# Side-chain swaps in a minibinder against a Halothiobacillus CopG domain protein

Target, a CopG domain DNA-binding protein from Halothiobacillus: MTGIDTSELKHVSLRLSPLGERILRQYTARRGDVARVVDTALQFILQDDRAYQLTLFPRDHSGDIDLFTTSVRLRAQQHQEVTKLCQHLGVSLSVFIEAALIEADARGRLITTRNRI

Starting design, an 87-residue minibinder: SEEYIKIPLRNLNDDDDVVIKSATSYVSDENGNEVAELEYTDDDDDDKLARVKRSKLTEPGGIYIARVTLEYSNGSTATYKILIKIR

A model of the two together, with the target as the first chain:
Amino acid sequence: MTGIDTSELKHVSLRLSPLGERILRQYTARRGDVARVVDTALQFILQDDRAYQLTLFPRDHSGDIDLFTTSVRLRAQQHQEVTKLCQHLGVSLSVFIEAALIEADARGRLITTRNRI
Amino acid sequence: SEEYIKIPLRNLNDDDDVVIKSATSYVSDENGNEVAELEYTDDDDDDKLARVKRSKLTEPGGIYIARVTLEYSNGSTATYKILIKIR
Repeated sequence: MTGIDTSELKHVSLRLSPLGERILRQYTARRGDVARVVDTALQFILQDDRAYQLTLFPRDHSGDIDLFTTSVRLRAQQHQEVTKLCQHLGVSLSVFIEAALIEADARGRLITTRNRI
Repeated sequence: SEEYIKIPLRNLNDDDDVVIKSATSYVSDENGNEVAELEYTDDDDDDKLARVKRSKLTEPGGIYIARVTLEYSNGSTATYKILIKIR
């Protein structure tokens, strides 16, 4: 049982590279799927007992010229935990969430909800 | 025997004639406390590897941050960060 108040959600504006967008679209069939896919990726990064290494590059040092903008609502506790970690890492939530999507995709941890019909 | 966590170094330079000359890093816990140093090793031909002793990362399931600074053969540098989660 989580102790999380599921009624409390935090809005996050995401700016994703073409790679991050492609991964996100691979696992979403409708707008509502974005939050679930991002939540899955973050749970893998934060909660999975598997060892991993995640390489992070801040975008303010190089030009990402074509960013895809979207938004997601995150559970408040997850948002707080990610925000704190991003502060220590010196990266934006977008950079961190994109890295989480890339790693979770590479590890086969994302689940598609595409219509099978 | 000493167990290591291997950290593959990435050559971020697009010029094929530019190679990684050295790498330095400190590994910190999630609160910013430095807990280990990166040990540089030459593991395979042109591939450069760094490593950190597993015994320095003592918190089970812990999250650590390596701040890697590369020096290239042309004198330029690059810095990136690695989030390391252990069992």

The site combines a target strand, Y52 to L56, with its flanking loops and nearby helices. Binder strand 7 pairs with that strand through backbone hydrogen bonds, from K81, L83 and K85 to target L56, L54 and Y52 respectively. Binder L12 and Y80 rest on target F57, while binder I65 lies against the helical target residues H88 and L89.

All structures and outcomes here are computed predictions, untested by experiment. Each mutant is built on the working design, the best so far, and compared with it.

## I82Y and L83Y

Binder I82 only grazes target Q53, L54 and T55, whereas L83 packs against target Y52, L89 and F96. In terms of predicted binding, swapping both for tyrosine is a step backward from the working design.

No reliable pose emerges, and the pair is dropped. A bulky, polar-tipped ring may fit poorly in the hydrophobic space around position 83, though either swap could be responsible.

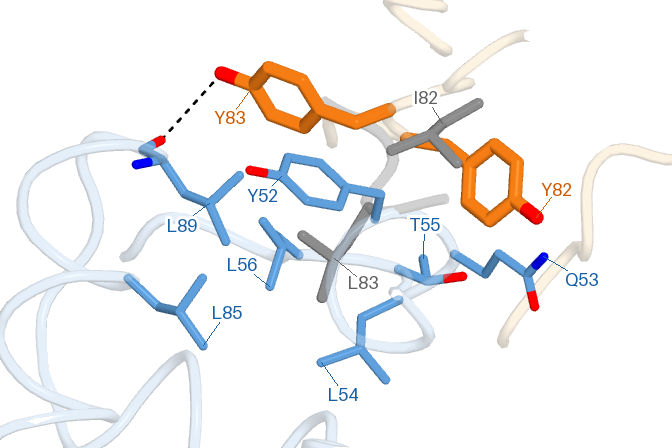
Binder I82Y and L83Y beside target Y52 to L56, L85 and L89, with old side chains gray, new ones orange and target residues blue. In every panel, a dashed line is a polar contact in that particular model; the text counts only contacts that most of the models share.

## I65M

Binder I65 lies against target H88 and L89. I65M leaves the binder's modelled hold about as it was.

Methionine keeps only the L89 contact, while binder K81 gains packing on target L56. A flexible hydrophobic chain seems an adequate substitute, but I65 stays.

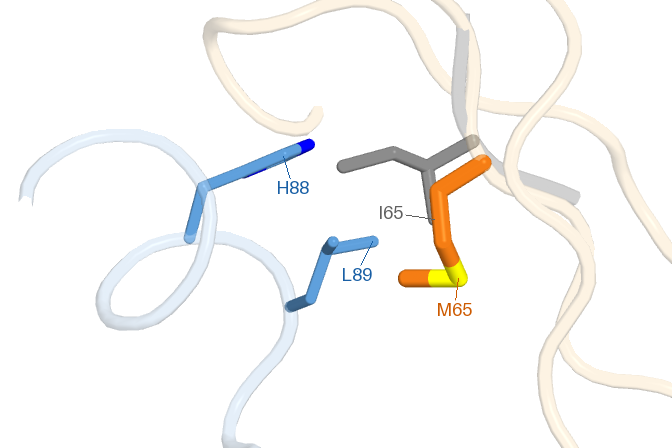
Binder I65M with target H88 and L89.

## E30R and R87I

Binder E30 hydrogen-bonds through its backbone to target H88, and R87 brushes target D49 and A51. The predicted consequence of the two swaps for complex formation is a large gain.

R30 keeps the backbone bond and adds a salt bridge to target E81, while I87 packs on target D49 and A51. Either the charge pairing or the closer packing could help. Both swaps enter the working design.

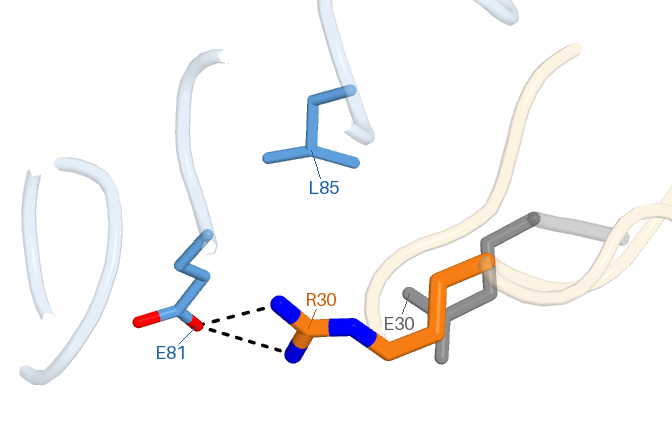
Binder E30R with target E81 and L85.

## P8R and I84F

Binder P8 sits at the edge of target Q53, and I84 packs against it. The P8R/I84F mutant shows better predicted binding.

R8 makes a backbone hydrogen bond to Q53, plausibly using the amide hydrogen that proline lacks. F84 keeps the packing and offers the glutamine a broader face. Their shares cannot be separated, and both are carried forward.

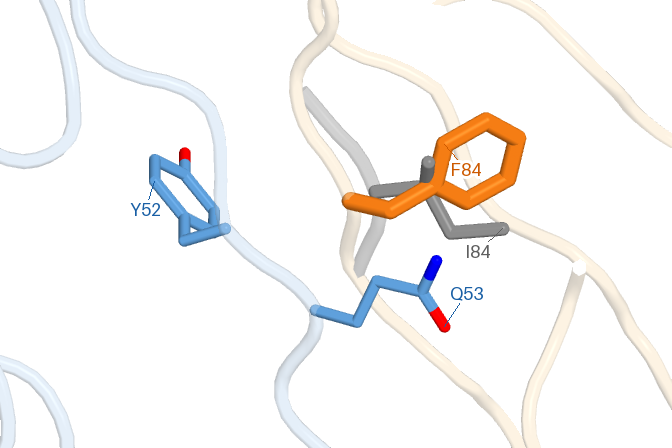
Binder I84F with target Y52 and Q53.

## K85L

Binder K85 pairs with and packs on target Y52, and hydrogen-bonds to the backbone of target D48. For predicted binding, K85L is a long step backward.

The complex has no trustworthy pose. Leucine cannot donate a side-chain hydrogen bond, so it probably serves this acidic target loop poorly. K85 stays.

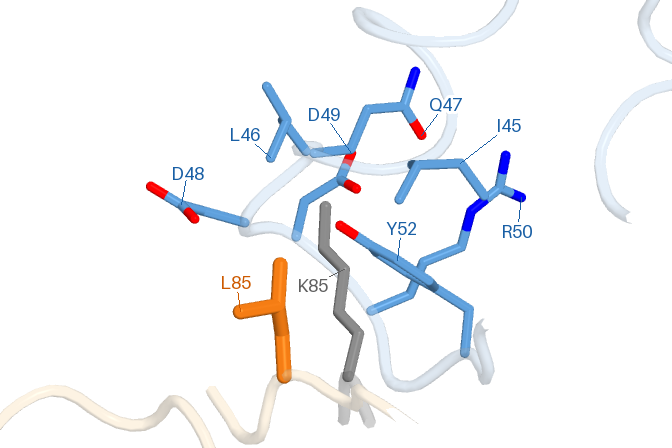
Binder K85L with target I45 to R50 and Y52.

## R30M

In the current model, binder R30 shows only its backbone bond to target H88, without the earlier salt bridge. R30M tightens the predicted hold.

M30 keeps the bond and packs on the histidine ring, which may suit a nonpolar chain. Elsewhere, binder R8 now packs on target Q53 and forms a salt bridge with E103, albeit near the like-charged R107. Binder I63 and I65 lose packing on target L46 and H88 respectively, and K81 loses a bond to the H88 backbone. The benefit may therefore be partly indirect. M30 is kept.

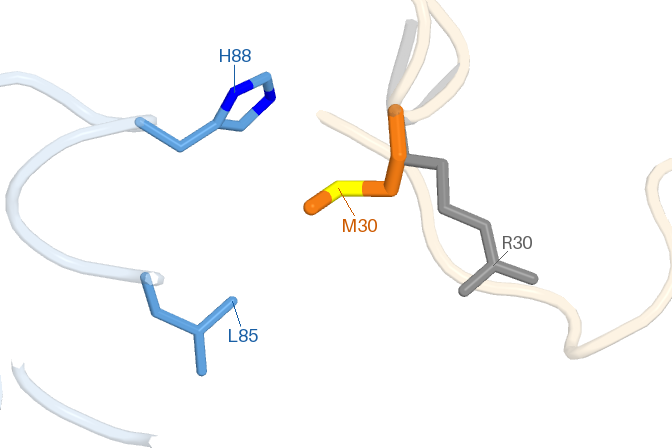
Binder R30M with target L85 and H88, the old binder laid onto the new pose.

## I7A

Binder I7 makes only glancing contact with target Q53. Shortening it to alanine brings a large predicted loss in complex formation.

No dependable pose is found, which so slight a contact does not explain. Isoleucine may support the binder's own fold between K6 and R8. It is retained.

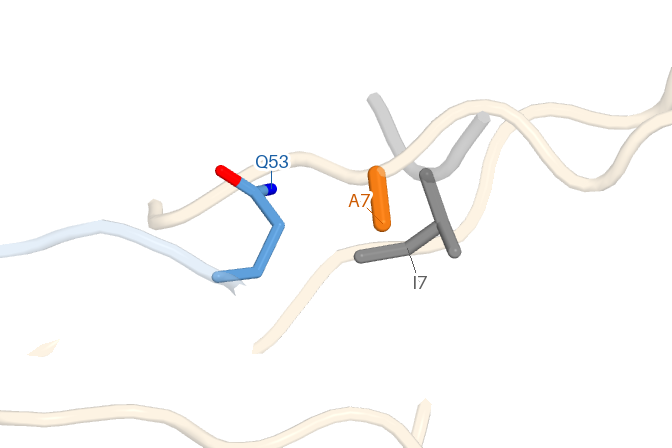
Binder I7A with target Q53.

## R10P and Y80F

Binder R10 packs on target F57, and Y80 on both T55 and F57. The R10P/Y80F mutant shows essentially unchanged predicted binding.

Both new residues keep those contacts, suggesting that this patch needs nonpolar surface more than a charge or a hydroxyl. Neither swap is adopted.

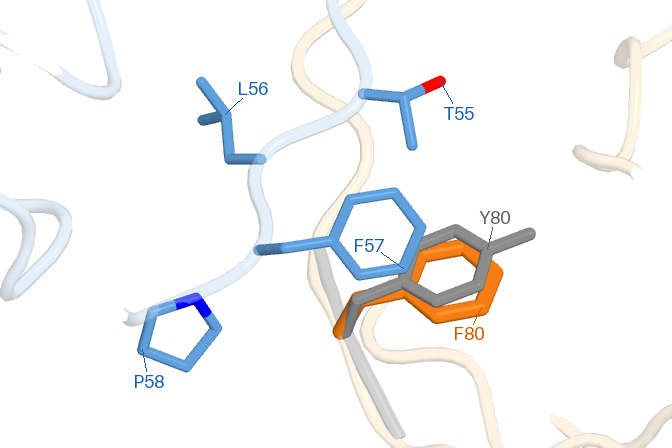
Binder Y80F with target T55, L56, F57 and P58.

## R8Q and I65F

Binder R8 bonds to and packs on target Q53, and pairs with E103 near R107. Binder I65 packs on target L89. In modelled binding, these swaps fall far behind the working design.

Q8 retains only the backbone bond, while F65 reaches target H88 as well as L89. Binder M30 and L83 gain packing, but K6 loses its bond to target Q53 and K85 loses the salt bridge it now makes with target D49. Lost charge pairing or a pose shifted by the larger ring could be the cause. Both swaps are dropped.

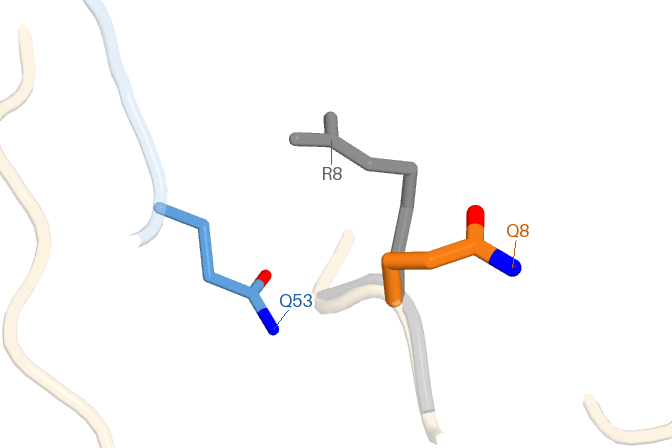
Binder R8Q with target Q53, the old binder laid onto the new pose.

## T79K and I82V

Binder T79 grazes target P58, and I82 skims target Q53 to T55. The two swaps leave the expected hold much as it was.

K79 remains peripheral, and V82 packs on Q53. Valine, branched like isoleucine, probably suits the strand equally well. The working design is unchanged.

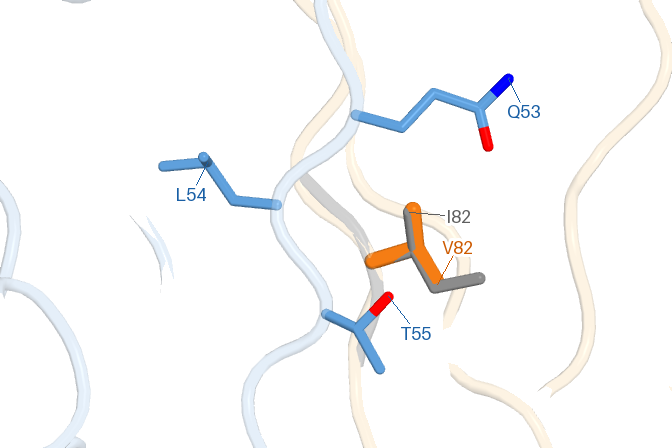
Binder I82V with target Q53, L54 and T55.

## I82V and F84I

Binder I82 again starts in light contact with the target strand, and F84 packs on target Q53. The computed effect on complex formation is a large loss.

Both new residues pack on Q53, and binder M30, I65 and K81 gain helix contacts. However, binder R8 loses its Q53 packing and K85 its salt bridge to target D49. Since I82V is tolerated alongside T79K, suspicion falls on removing the ring at 84, although F84I is not tested alone. Neither is kept.

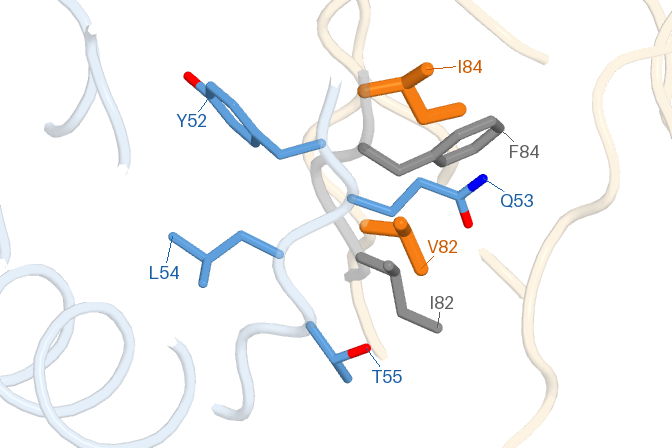
Binder I82V and F84I with target Y52 to T55.

## K6P

Binder K6 makes a backbone hydrogen bond to target Q53. The K6P mutant shows about the same predicted binding.

The bond survives, presumably through the carbonyl, so the lysine side chain appears dispensable. K6 nevertheless stays.

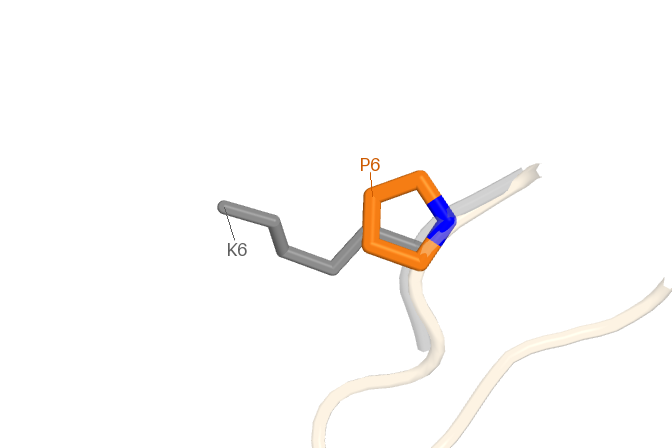
Binder K6P, with no target residue close enough to be drawn.

## D14K

Binder D14 has no steady contact with the target. For predicted binding, D14K is neither a gain nor a loss.

The lysine only brushes target D64 and I65, apparently too loosely for the charge reversal to matter. It is not adopted.

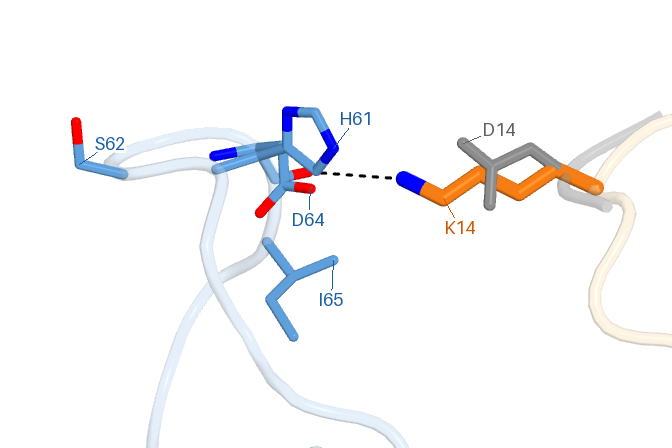
Binder D14K with target H61, S62, D64 and I65.

## K53E

Binder K53, on strand 5, makes no lasting target contact. K53E leaves the modelled hold about where it was.

Glutamate makes none either, which likely explains the indifference to charge. The working design keeps lysine.

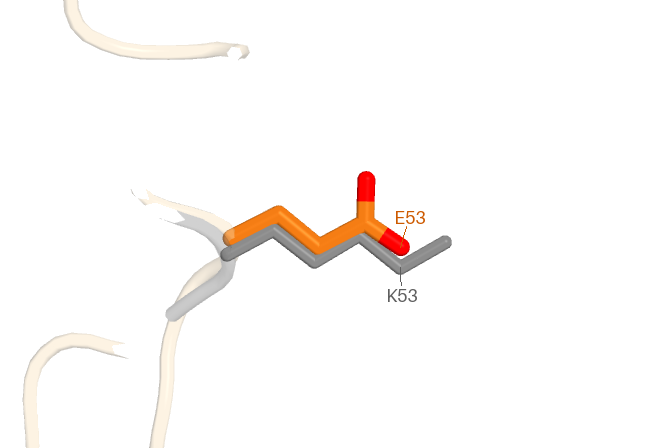
Binder K53E, with no target residue near enough to show.

## I7S and K85W

Binder I7 grazes target Q53, while K85 pairs with and packs on target Y52 and forms a salt bridge with D49. Together the swaps give a large predicted loss in complex formation.

No credible pose remains, and both are discarded. The result echoes I7A and K85L, so either the smaller residue at 7 or the missing charge at 85 could suffice.

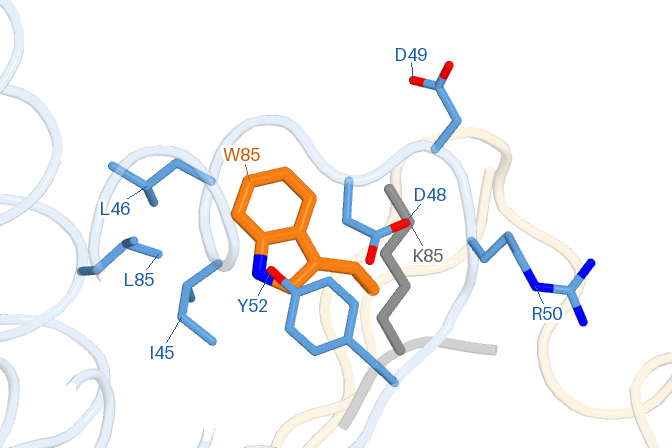
Binder K85W with target I45, L46, D48, D49, R50, Y52 and L85.

## S1Q and I87D

Binder S1 has no steady target contact, and I87 packs on target D49, R50 and A51. The mutant shows little change in predicted binding.

Q1 stays clear and D87 only brushes A51, while binder K85 gains packing on target R50. The packing at 87 thus seems dispensable or readily compensated. Neither swap is taken up.

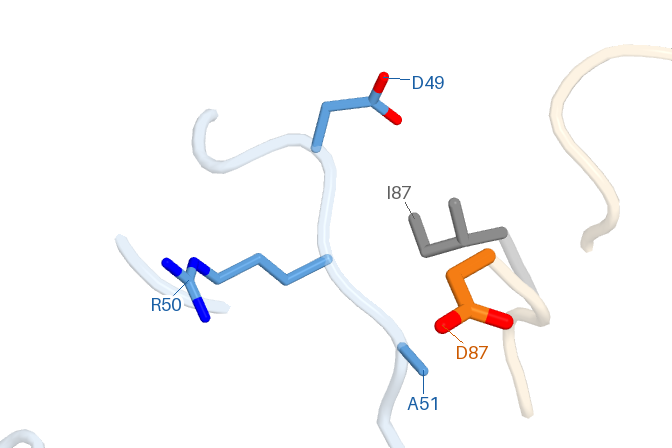
Binder I87D with target D49, R50 and A51.

## K6T and I63F

Binder K6 bonds through its backbone to target Q53, and I63 lightly contacts target Y52. In predicted binding, this pair is a major step backward.

T6 keeps the bond, F63 packs on target L46, and binder I65, K81 and I82 gain packing. Binder R8, however, loses its Q53 packing and its E103 salt bridge as it moves away from target R107. Since position 6 tolerates proline, the ring at 63 may be shifting the pose, but it is not isolated. Both swaps are dropped.

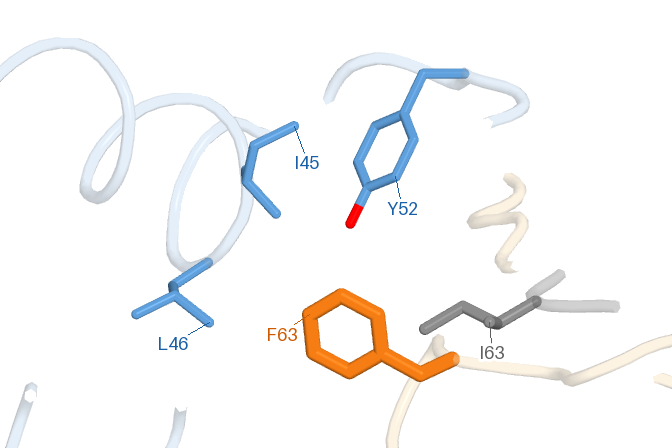
Binder I63F with target I45, L46 and Y52.

## The final design

The best design is the one reached with R30M: SEEYIKIRLRNLNDDDDVVIKSATSYVSDMNGNEVAELEYTDDDDDDKLARVKRSKLTEPGGIYIARVTLEYSNGSTATYKILFKII

It differs from the start by P8R, E30M, I84F and R87I. Its predicted binding is far better, and its interface is modelled with confidence.

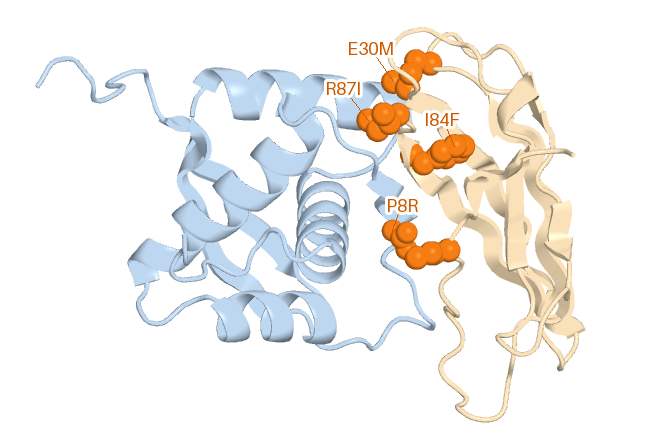
The whole final complex, target pale blue and binder pale orange, with side chains that differ from the start as orange spheres.

## What this target wants

The predictions favor a binder strand paired with target Y52 to L56 through positions 81, 83 and 85. They favor lysine at 85 beside the acidic target loop, methionine at 30 against target H88, and isoleucine at 7 despite its slight contact. On evidence from paired swaps, they also favor leucine at 83 against target Y52, L54 and L89, arginine at 8 reaching Q53 and E103, and phenylalanine at 84 over Q53. Nonpolar surface appears to suit target F57, covered by binder positions 10, 12 and 80, and target L89, met by isoleucine or methionine at 65.

The models argue against shrinking position 7 or placing a hydrophobic residue at 85. New aromatic rings at 63, 65, 82 or 83 call for caution, though each is tried only with another swap. Added packing is no guarantee of better predicted binding: several mutants that gain it while losing a salt bridge at 8 or 85 fare far worse.